A nanobody against a helical face of methionyl-tRNA formyltransferase

The binder covered a largely helical surface of methionyl-tRNA formyltransferase from Gammaproteobacteria, where leucine, alanine and aromatic side chains lay among several glutamates. All structures and effects on binding described here were computed, not measured, and may be mistaken.

Target sequence: MDAGKQVEKRADGTAKPEVQDETLVTYAEKLSKEEARIDWSLSAAQLERCIRAFNPWPMSWLEIEGQPVKVWKASVIDTTTKAAPGTILEANKQGIQVATGDGILNLLSMQPAGKKAMSVQDLLNSRREWFVPGNRLA

Starting nanobody sequence: QVQLVETGGGLVQPGGSLRLSCTASGFSLSFYLMTWYRQAPGKQRELVAVINRSGTETNYTDSVRGRFTISRDNTKNMVYLQMNSLKPEDTAVYYCNVGLGDSWGQGTQVTVSS

Here is the predicted structure of the unmutated complex.
């Protein structure tokens, strides 16, 4: 059984193929993924908005030990901090709090490469060493 | 409230020019790759132009390359599509979007007719 959904008229055999610039789409996809990397110099409010806007595609991500980790859910803590953007402030079952350019972003659900999305509580059980307070995420 | 509003469409003769504007409100577009799409009557919506978030990289579908120019002014929270040497085939509703998103505004109608 095929997928049950066919690309419009292309499988029908009688429709003329529409010329689509697949190169332009691929170009945009690549750039979209590259630019979905979290920039900690932005405000927490803007980052939370980006995380929602990029869910489910291309997904906001950050790099830990050379590995991309997707961020599925975060919340904003509207409190000032003197820590440099990207600094981990707290890491516990309520979330991973990270300094930003304005406010604190609290990471709640993440997805390591090759794994299913999981709560930060579960992630800390297996990867506590990734989120040491005082260290900076990139 | 968060929205994108397209303006600048109209009726123009072949060979003419129009400049479309896309104004973002409720958010800063400076954080996003931006796109223009168009949808002609009876056809699928197609990607026309792409600009990276800093405005340093652009690309176009072949049918408009050399005639259309996408640009952005992040300080004004706007994206533009300068359309020159317009042809009847460019007749469509034009939409801007954040990335390759699937949420659409009203668009702006461009009609090129002799």
């Amino acid at each position: 059984m095929d997928a049950g959904k066919q690309v419009e008229k292309r499988a029908d055999g009688t429709a003329k193929p529409e010329v689509q610039d697949e190169t332009l789409v691929t170009y945009a996809e690549k750039l979209s993924k590259e630019e979905a990397r979290i920039d900690w110099s932005l405000s927490a409010a803007q980052l939370e908005r980006c995380i929602r806007a990029f869910n489910p595609w291309p997904m906001s991500w950050l790099e830990i030990e050379g590995q991309p980790v997707k961020v599925w859910k975060a919340s904003v803590i509207d409190t000032t901090t003197k820590a440099a953007p990207g600094t981990i402030l707290e890491a516990n079952k309520q979330g991973i709090q990270v300094a930003t350019g304005d406010g604190i972003l609290n990471l709640l659900s993440m997805q390591p490469a090759g794994k299913k999305a999981m709560s930060v509580q579960d992630l800390l059980n297996s990867r506590r060493e990734w989120f040491v307070p005082g260290n900076r995420l990139a | 409230q968060v929205q994108l509003v397209e303006t600048g469409g109209g009726l123009v003769q072949p060979g003419g020019s129009l400049r479309l504007s896309c104004t973002a409100s409720g958010f800063s577009l400076s954080f996003y790759l931006m796109t223009w799409y168009r949808q002609a009557p009876g056809k699928q919506r197609e990607l026309v132009a792409v600009i990276n978030r800093s405005g340093t990289e652009t690309n176009y579908t072949d049918s408009v390359r050399g005639r259309f120019t996408i640009s952005r002014d992040n300080t004004k929270n706007m994206v533009y599509l300068q359309m020159n040497s317009l042809k009847p085939e460019d007749t469509a509703v034009y939409y801007c979007n954040v990335g390759l998103g699937d949420s659409w505004g009203q668009g702006t109608q461009v009609t090129v007719s002799s």

Numbering runs sequentially along each chain, not by an antibody scheme. Initially, the binder's CDR2 lay along target Leu24, Tyr27, Ala28 and Leu31 and reached Glu35. CDR1 met target Leu31, Gln46, Cys50 and Phe54, CDR3 met Ala28, Glu29 and Trp57, and the framework touched Leu24, Val25 and nearby polar residues. Every substitution was in the binder, and each mutant was made from and compared with the template, the best design up to that point.

Gly26→Tyr/Phe31→Ile changed CDR1, where Gly26 had no stable contact and Phe31 lay against target Gln46 and Cys50. With this pair, the modelled association seemed to improve, and the mutant became the template. Ile31 rested on target Cys50, Tyr26 found no lasting partner, and binder Asn52 gained a hydrogen bond to target Glu35. A compact hydrophobic side chain may suit the cysteine's surroundings, although neither substitution was tested alone.

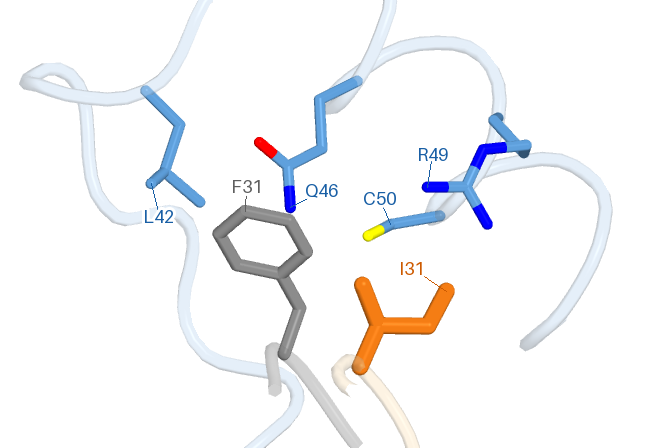
Phe31→Ile beside target Leu42, Gln46, Arg49 and Cys50, with the old side chain gray, the new one orange and target residues blue. Here and below, any dashes link polar atoms that lie close in one sampled model; the text goes by what most predictions agree on, which may be fewer bonds.

Asn52→Thr/Arg53→Gly altered two CDR2 neighbors of target Glu35. Asn52 had hydrogen-bonded to it, while Arg53 had lain against it and made hydrogen bonds involving both backbones. The pair was expected to lower affinity sharply. The binder shifted, Thr52 touched target Leu31 and Glu35 without a hydrogen bond, and Gly53 kept only its backbone bond. Losing the long side chain probably weakened the hold on the glutamate and loosened the loop.

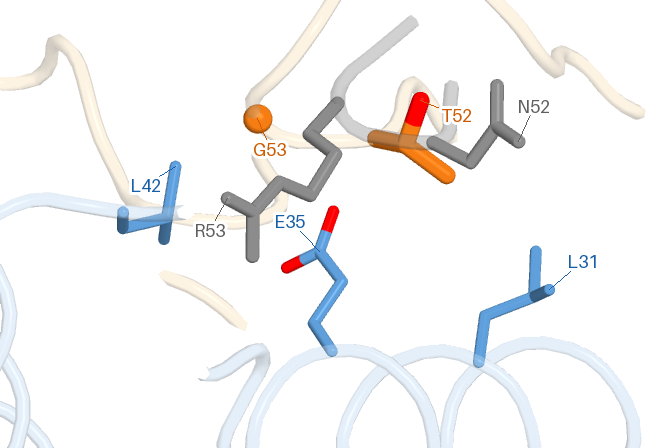
Asn52→Thr/Arg53→Gly near target Leu31, Glu35 and Leu42.

Ile31→Ser/Glu57→Met replaced the contact with target Cys50 and a CDR2 contact with target Leu31. Modelling suggested poorer binding. Met57 still met the leucine, but Ser31 only grazed target Leu42 and Gln46. The likelier cause was the small polar serine, which left Cys50 without its hydrophobic partner.

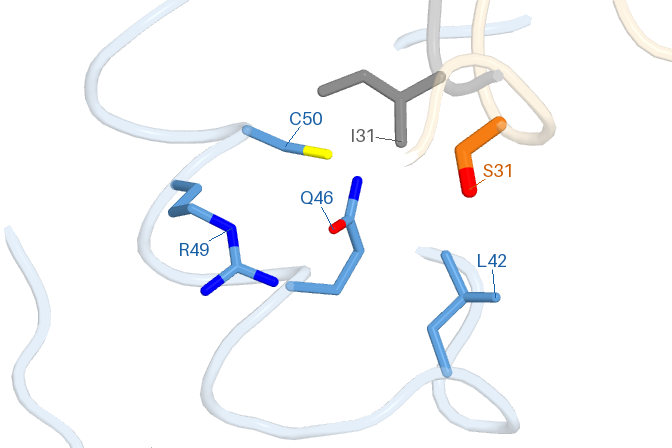
Ile31→Ser with target Leu42, Gln46, Arg49 and Cys50.

Ile31→Val/Asn52→Thr changed the residues resting on target Cys50 and bonding to target Glu35. What this mutant did to predicted binding was reduce it. Val31 reached target Gln46 and Cys50, and Thr52 touched Glu35 without bonding. The binder moved, and its framework Thr61 let go of target Asp21. Either the shorter valine or the branched threonine could have unsettled the fit.

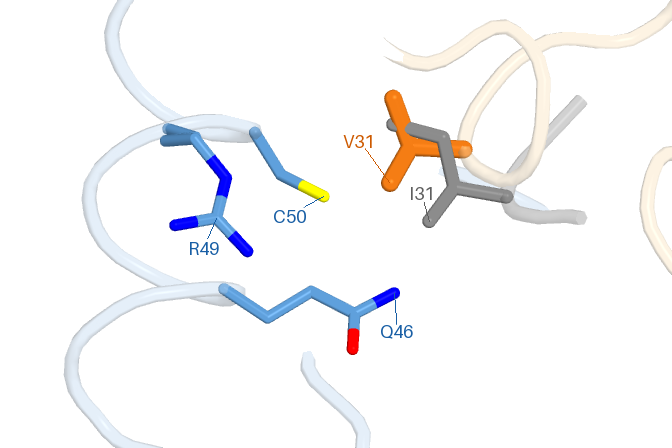
Ile31→Val with target Gln46, Arg49 and Cys50.

Asn59→Trp enlarged a CDR2 residue that had sat against target Leu24 and Tyr27. The computed verdict was a large loss. Trp59 lay on target Tyr27 and Leu31 instead, and the shifted binder lost the contacts of its Leu33 with target Ala28 and its Val50 with Tyr27, along with the Asn52 hydrogen bond. The indole apparently could not be accommodated without displacing its neighbors.

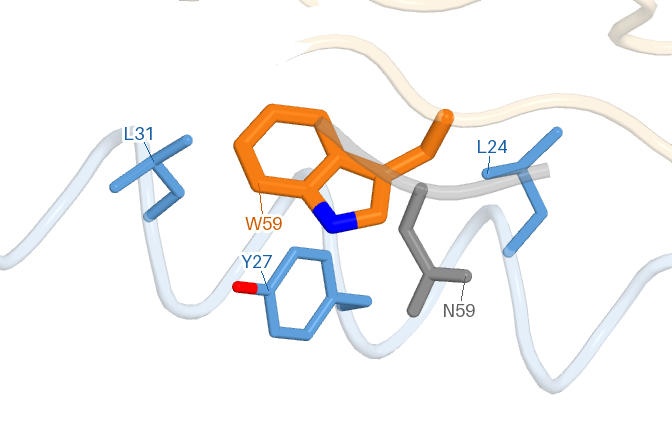
Asn59→Trp with target Leu24, Tyr27 and Leu31.

Arg53→Gly/Asn59→Arg replaced the residue holding target Glu35 and the one against target Leu24 and Tyr27. Predicted affinity turned out much lower. Gly53 scarcely reached the glutamate, and Arg59 kept only the tyrosine. In the altered pose, binder Tyr26 and Phe27 found target Arg49, but binder Ile31 left target Cys50. The new CDR1 contacts seemingly could not make up for weakening CDR2 in two places.

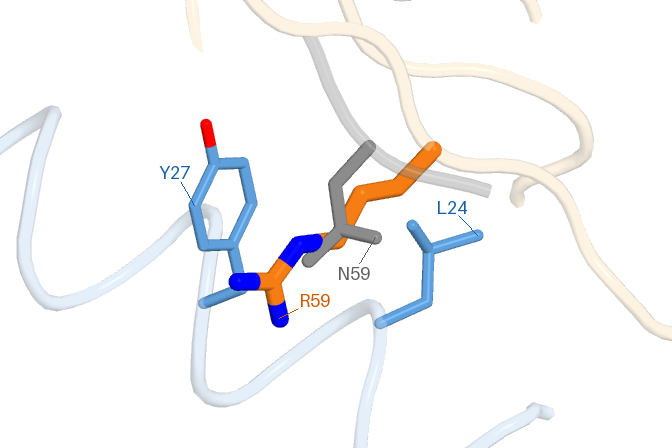
Asn59→Arg with target Leu24 and Tyr27.

Glu57→Phe/Asn59→Phe put aromatic rings where the binder had touched target Leu31, Leu24 and Tyr27. With these substitutions, the modelled association seemed to deteriorate markedly. Phe59 contacted all three, but Phe57 hardly met Leu31, and binder Val50 again lost target Tyr27. As with tryptophan, a ring at position 59 may have gained its contacts at a neighbor's expense.

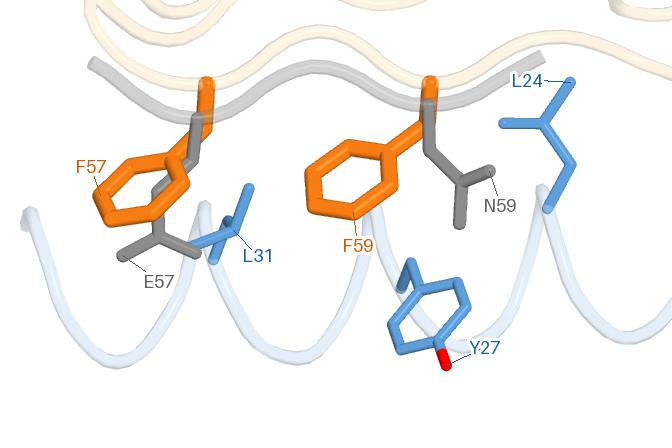
Glu57→Phe/Asn59→Phe with target Leu24, Tyr27 and Leu31.

Arg53→Met removed the positive charge from the residue that lay against and hydrogen-bonded to target Glu35. It was expected to leave affinity about intact, and the template was kept. Met53 retained the packing and the bond from its own backbone, losing the bond to the glutamate's backbone. This suggested that a long, flexible side chain mattered more here than charge.

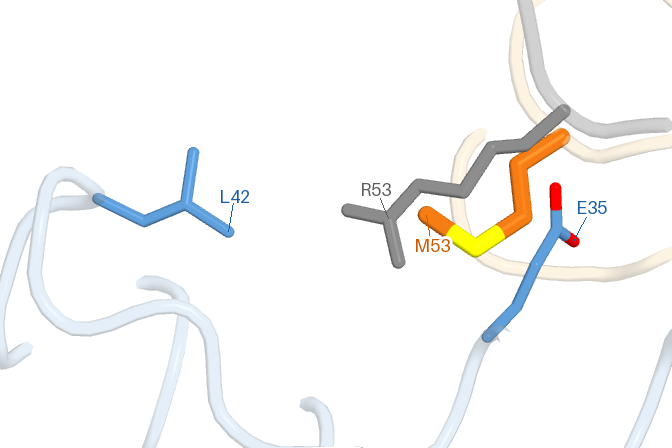
Arg53→Met with target Glu35 and Leu42.

Thr58→Asp changed a CDR2 residue whose backbone had hydrogen-bonded to target Tyr27. The calculation suggested essentially unchanged binding, and the substitution was not adopted. Asp58 only brushed the tyrosine, the binder shifted, and several contacts lapsed, including that of binder Asn52 with target Glu35. The contacts did not explain this tolerance, but neither hydrogen bond appeared indispensable.

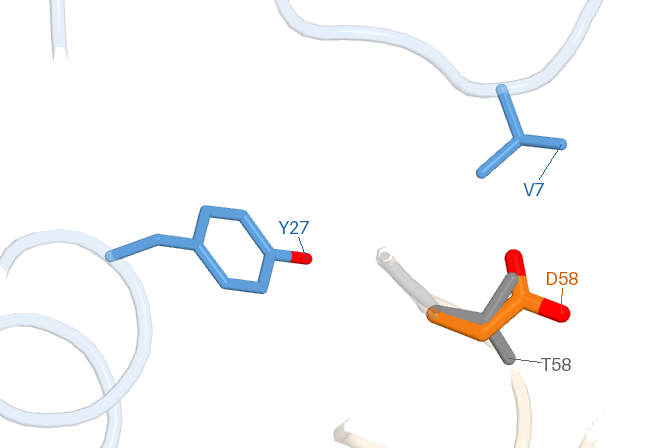
Thr58→Asp with target Val7 and Tyr27, the old binder laid onto the new pose.

Arg53→Asn/Thr58→Arg altered the residues bonded to target Glu35 and Tyr27. Relative to the template, its predicted effect was to reduce binding. Both positions kept the bonds from their own backbones, but the bond to the glutamate's backbone disappeared, as did that from binder Asn52. Asparagine may have been too short to replace arginine as methionine had, though Arg58 could also have contributed.

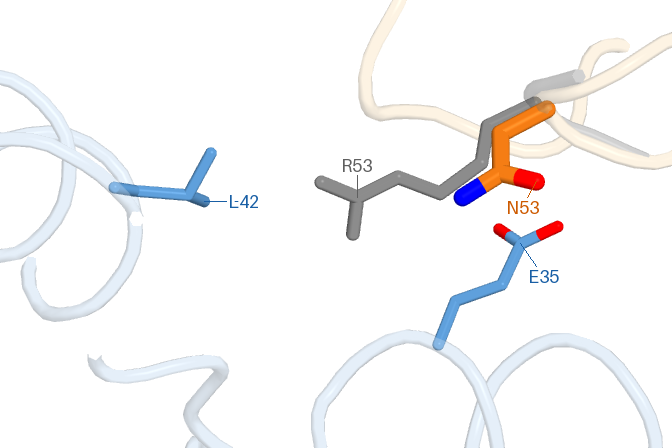
Arg53→Asn with target Glu35 and Leu42.

Arg53→His/Asn59→Val changed the partners of target Glu35 and of target Leu24 and Tyr27. The verdict from modelling was a heavy loss. His53 hydrogen-bonded to the glutamate and Val59 touched both former partners, yet the binder moved, parting its Val50 from target Tyr27 and its Leu33 from target Ala28. The branched valine may have disturbed this packing, but its effect was not separated from the histidine's.

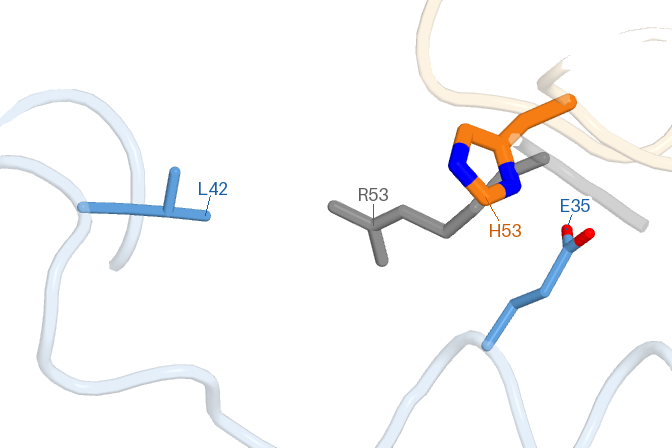
Arg53→His with target Glu35 and Leu42.

Ile31→Thr/Val50→Ile replaced the contact with target Cys50 and a CDR2 residue nestled among target Leu24, Tyr27 and Ala28. Computed affinity came out far lower. Both new residues kept those partners, but the pose changed, costing binder Leu33 its contact with Ala28 and binder Asn52 its hydrogen bond. An extra carbon at a snug position 50, greater polarity at position 31, or both could have been responsible.

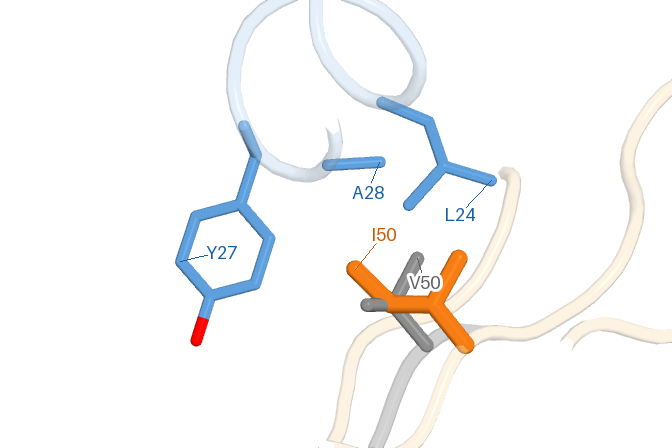
Val50→Ile with target Leu24, Tyr27 and Ala28.

Met34→Leu changed a CDR1 residue that had no persistent contact with the target. With Leu34, the predicted association seemed to strengthen, and this mutant became the template. The leucine made no stable contact either, so the interface offered no direct explanation. This position usually points into a nanobody's core, where leucine may have supported the loop better.

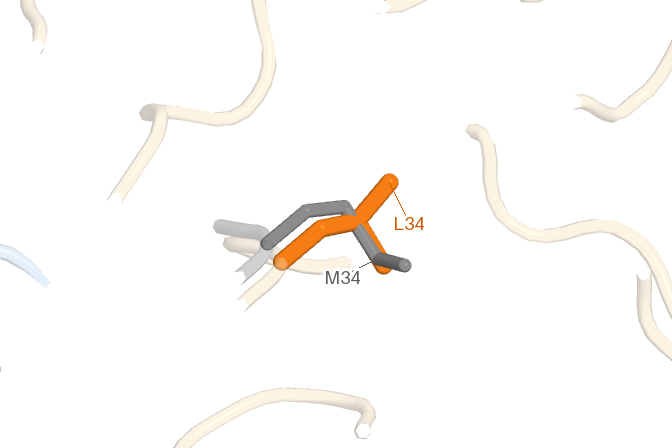
Met34→Leu, with no target residue close enough to be drawn.

Ile31→Gly removed a side chain that, in the new template, lay against target Gln46, Arg49 and Cys50. It was expected to lower affinity greatly. Gly31 made no lasting contact, the binder shifted, and its Asn52 lost the bond to target Glu35. As a single substitution, this was the clearest sign that the isoleucine helped anchor CDR1, although glycine's flexibility may have added to the cost.

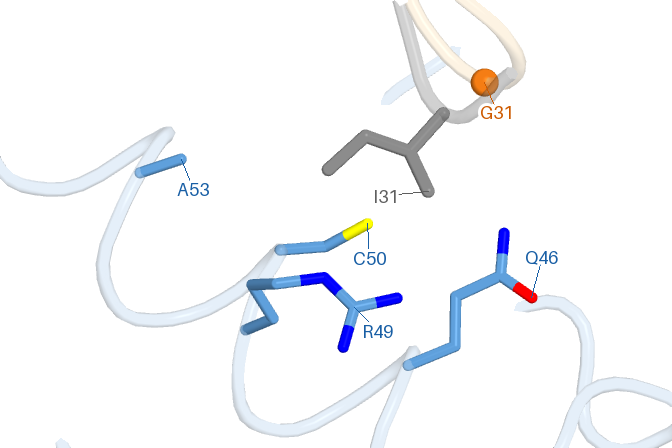
Ile31→Gly with target Gln46, Arg49, Cys50 and Ala53.

Arg53→Lys/Asn59→Val again changed the residues facing target Glu35 and target Leu24 and Tyr27. Modelling pointed to much poorer binding. Lys53 reproduced the arginine's contacts and Val59 kept the asparagine's partners, but binder Val50 lost target Tyr27, and CDR1 lost target Arg49 and Ala53. Because lysine was so conservative a replacement, suspicion fell mainly on the valine.

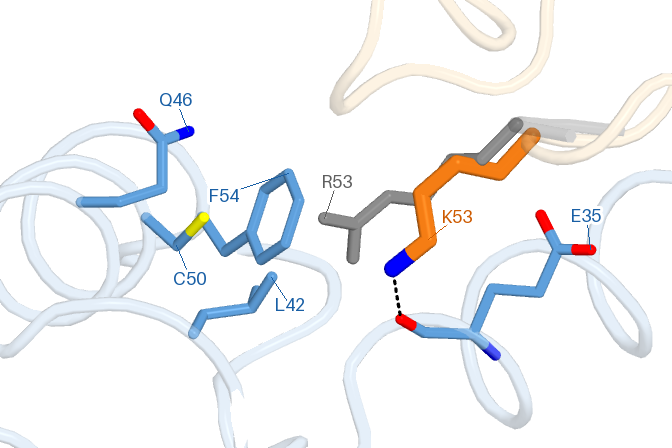
Arg53→Lys with target Glu35, Leu42, Gln46, Cys50 and Phe54.

Asn52→Gly/Glu57→Lys replaced a hydrogen-bond partner of target Glu35 and a residue lying on target Leu31. What the pair did to predicted binding was improve it, and it was carried into the template. Gly52 only skimmed those two residues, while Lys57 kept the leucine contact. A positive charge may have been more welcome near target Glu34 and Glu35, though no salt bridge appeared, and glycine may have given the loop room. Their shares remained unknown.

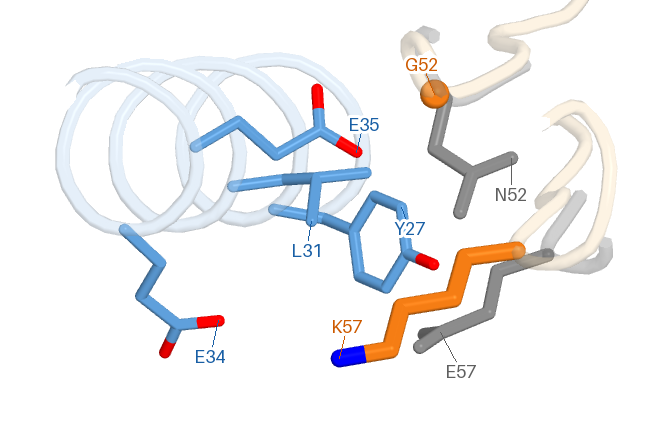
Asn52→Gly/Glu57→Lys with target Tyr27, Leu31, Glu34 and Glu35.

Gly52→Ala/Thr58→Asn changed two residues then in only faint contact, the first with target Leu31 and Glu35 and the second with target Tyr27. The computed verdict was neutral, and the template stood. Ala52 rested on Leu31, the Asn58 backbone bonded to Tyr27, and binder Ser54 gained hydrogen bonds to Glu35. These additions brought no evident benefit, perhaps because exposed hydrogen bonds largely replace bonds to water.

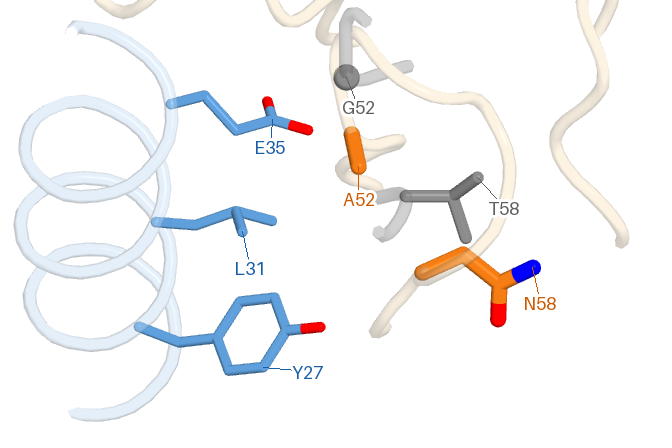
Gly52→Ala/Thr58→Asn with target Tyr27, Leu31 and Glu35.

The best design overall carried Gly26→Tyr/Phe31→Ile/Met34→Leu/Asn52→Gly/Glu57→Lys. It was predicted to bind far better than the starting nanobody, and its interface was modelled with confidence.

Final nanobody sequence: QVQLVETGGGLVQPGGSLRLSCTASYFSLSIYLLTWYRQAPGKQRELVAVIGRSGTKTNYTDSVRGRFTISRDNTKNMVYLQMNSLKPEDTAVYYCNVGLGDSWGQGTQVTVSS

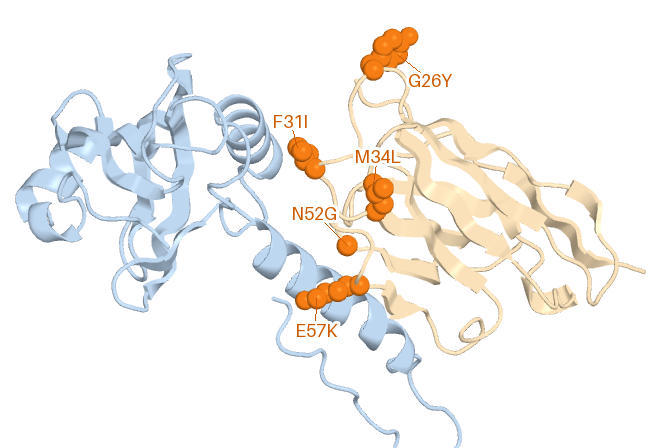
The whole final complex, with the target pale blue, the binder pale orange and side chains that differ from the start shown as orange spheres.

The predictions favored a close fit of modest side chains along the target helix bearing Leu24, Tyr27, Ala28 and Leu31. Binder Leu33, Leu47, Val50, Asn59 and Leu100 covered this stretch, though the three leucines were never varied. Every mutant replacing Asn59, whether with an aromatic, arginine or valine, fared far worse, with only tryptophan tested alone. Enlarging Val50 was also disfavored in the one pair that included it. Near target Cys50, the predictions favored isoleucine at binder position 31, with binder Tyr32 alongside on target Ala53 and Phe54. Mutants with smaller or polar residues at 31 all fell behind.

At target Glu35, the predictions favored a backbone hydrogen bond and a long side chain from binder position 53, either arginine or methionine, and disfavored the mutants with glycine there. They preferred glycine at binder position 52 together with lysine at 57, and leucine at 34 behind the interface, while position 58 tolerated aspartate or, in a pair, asparagine. Above all, they argued against adding bulk or hydrogen bonds at the price of moving the binder off its existing packing.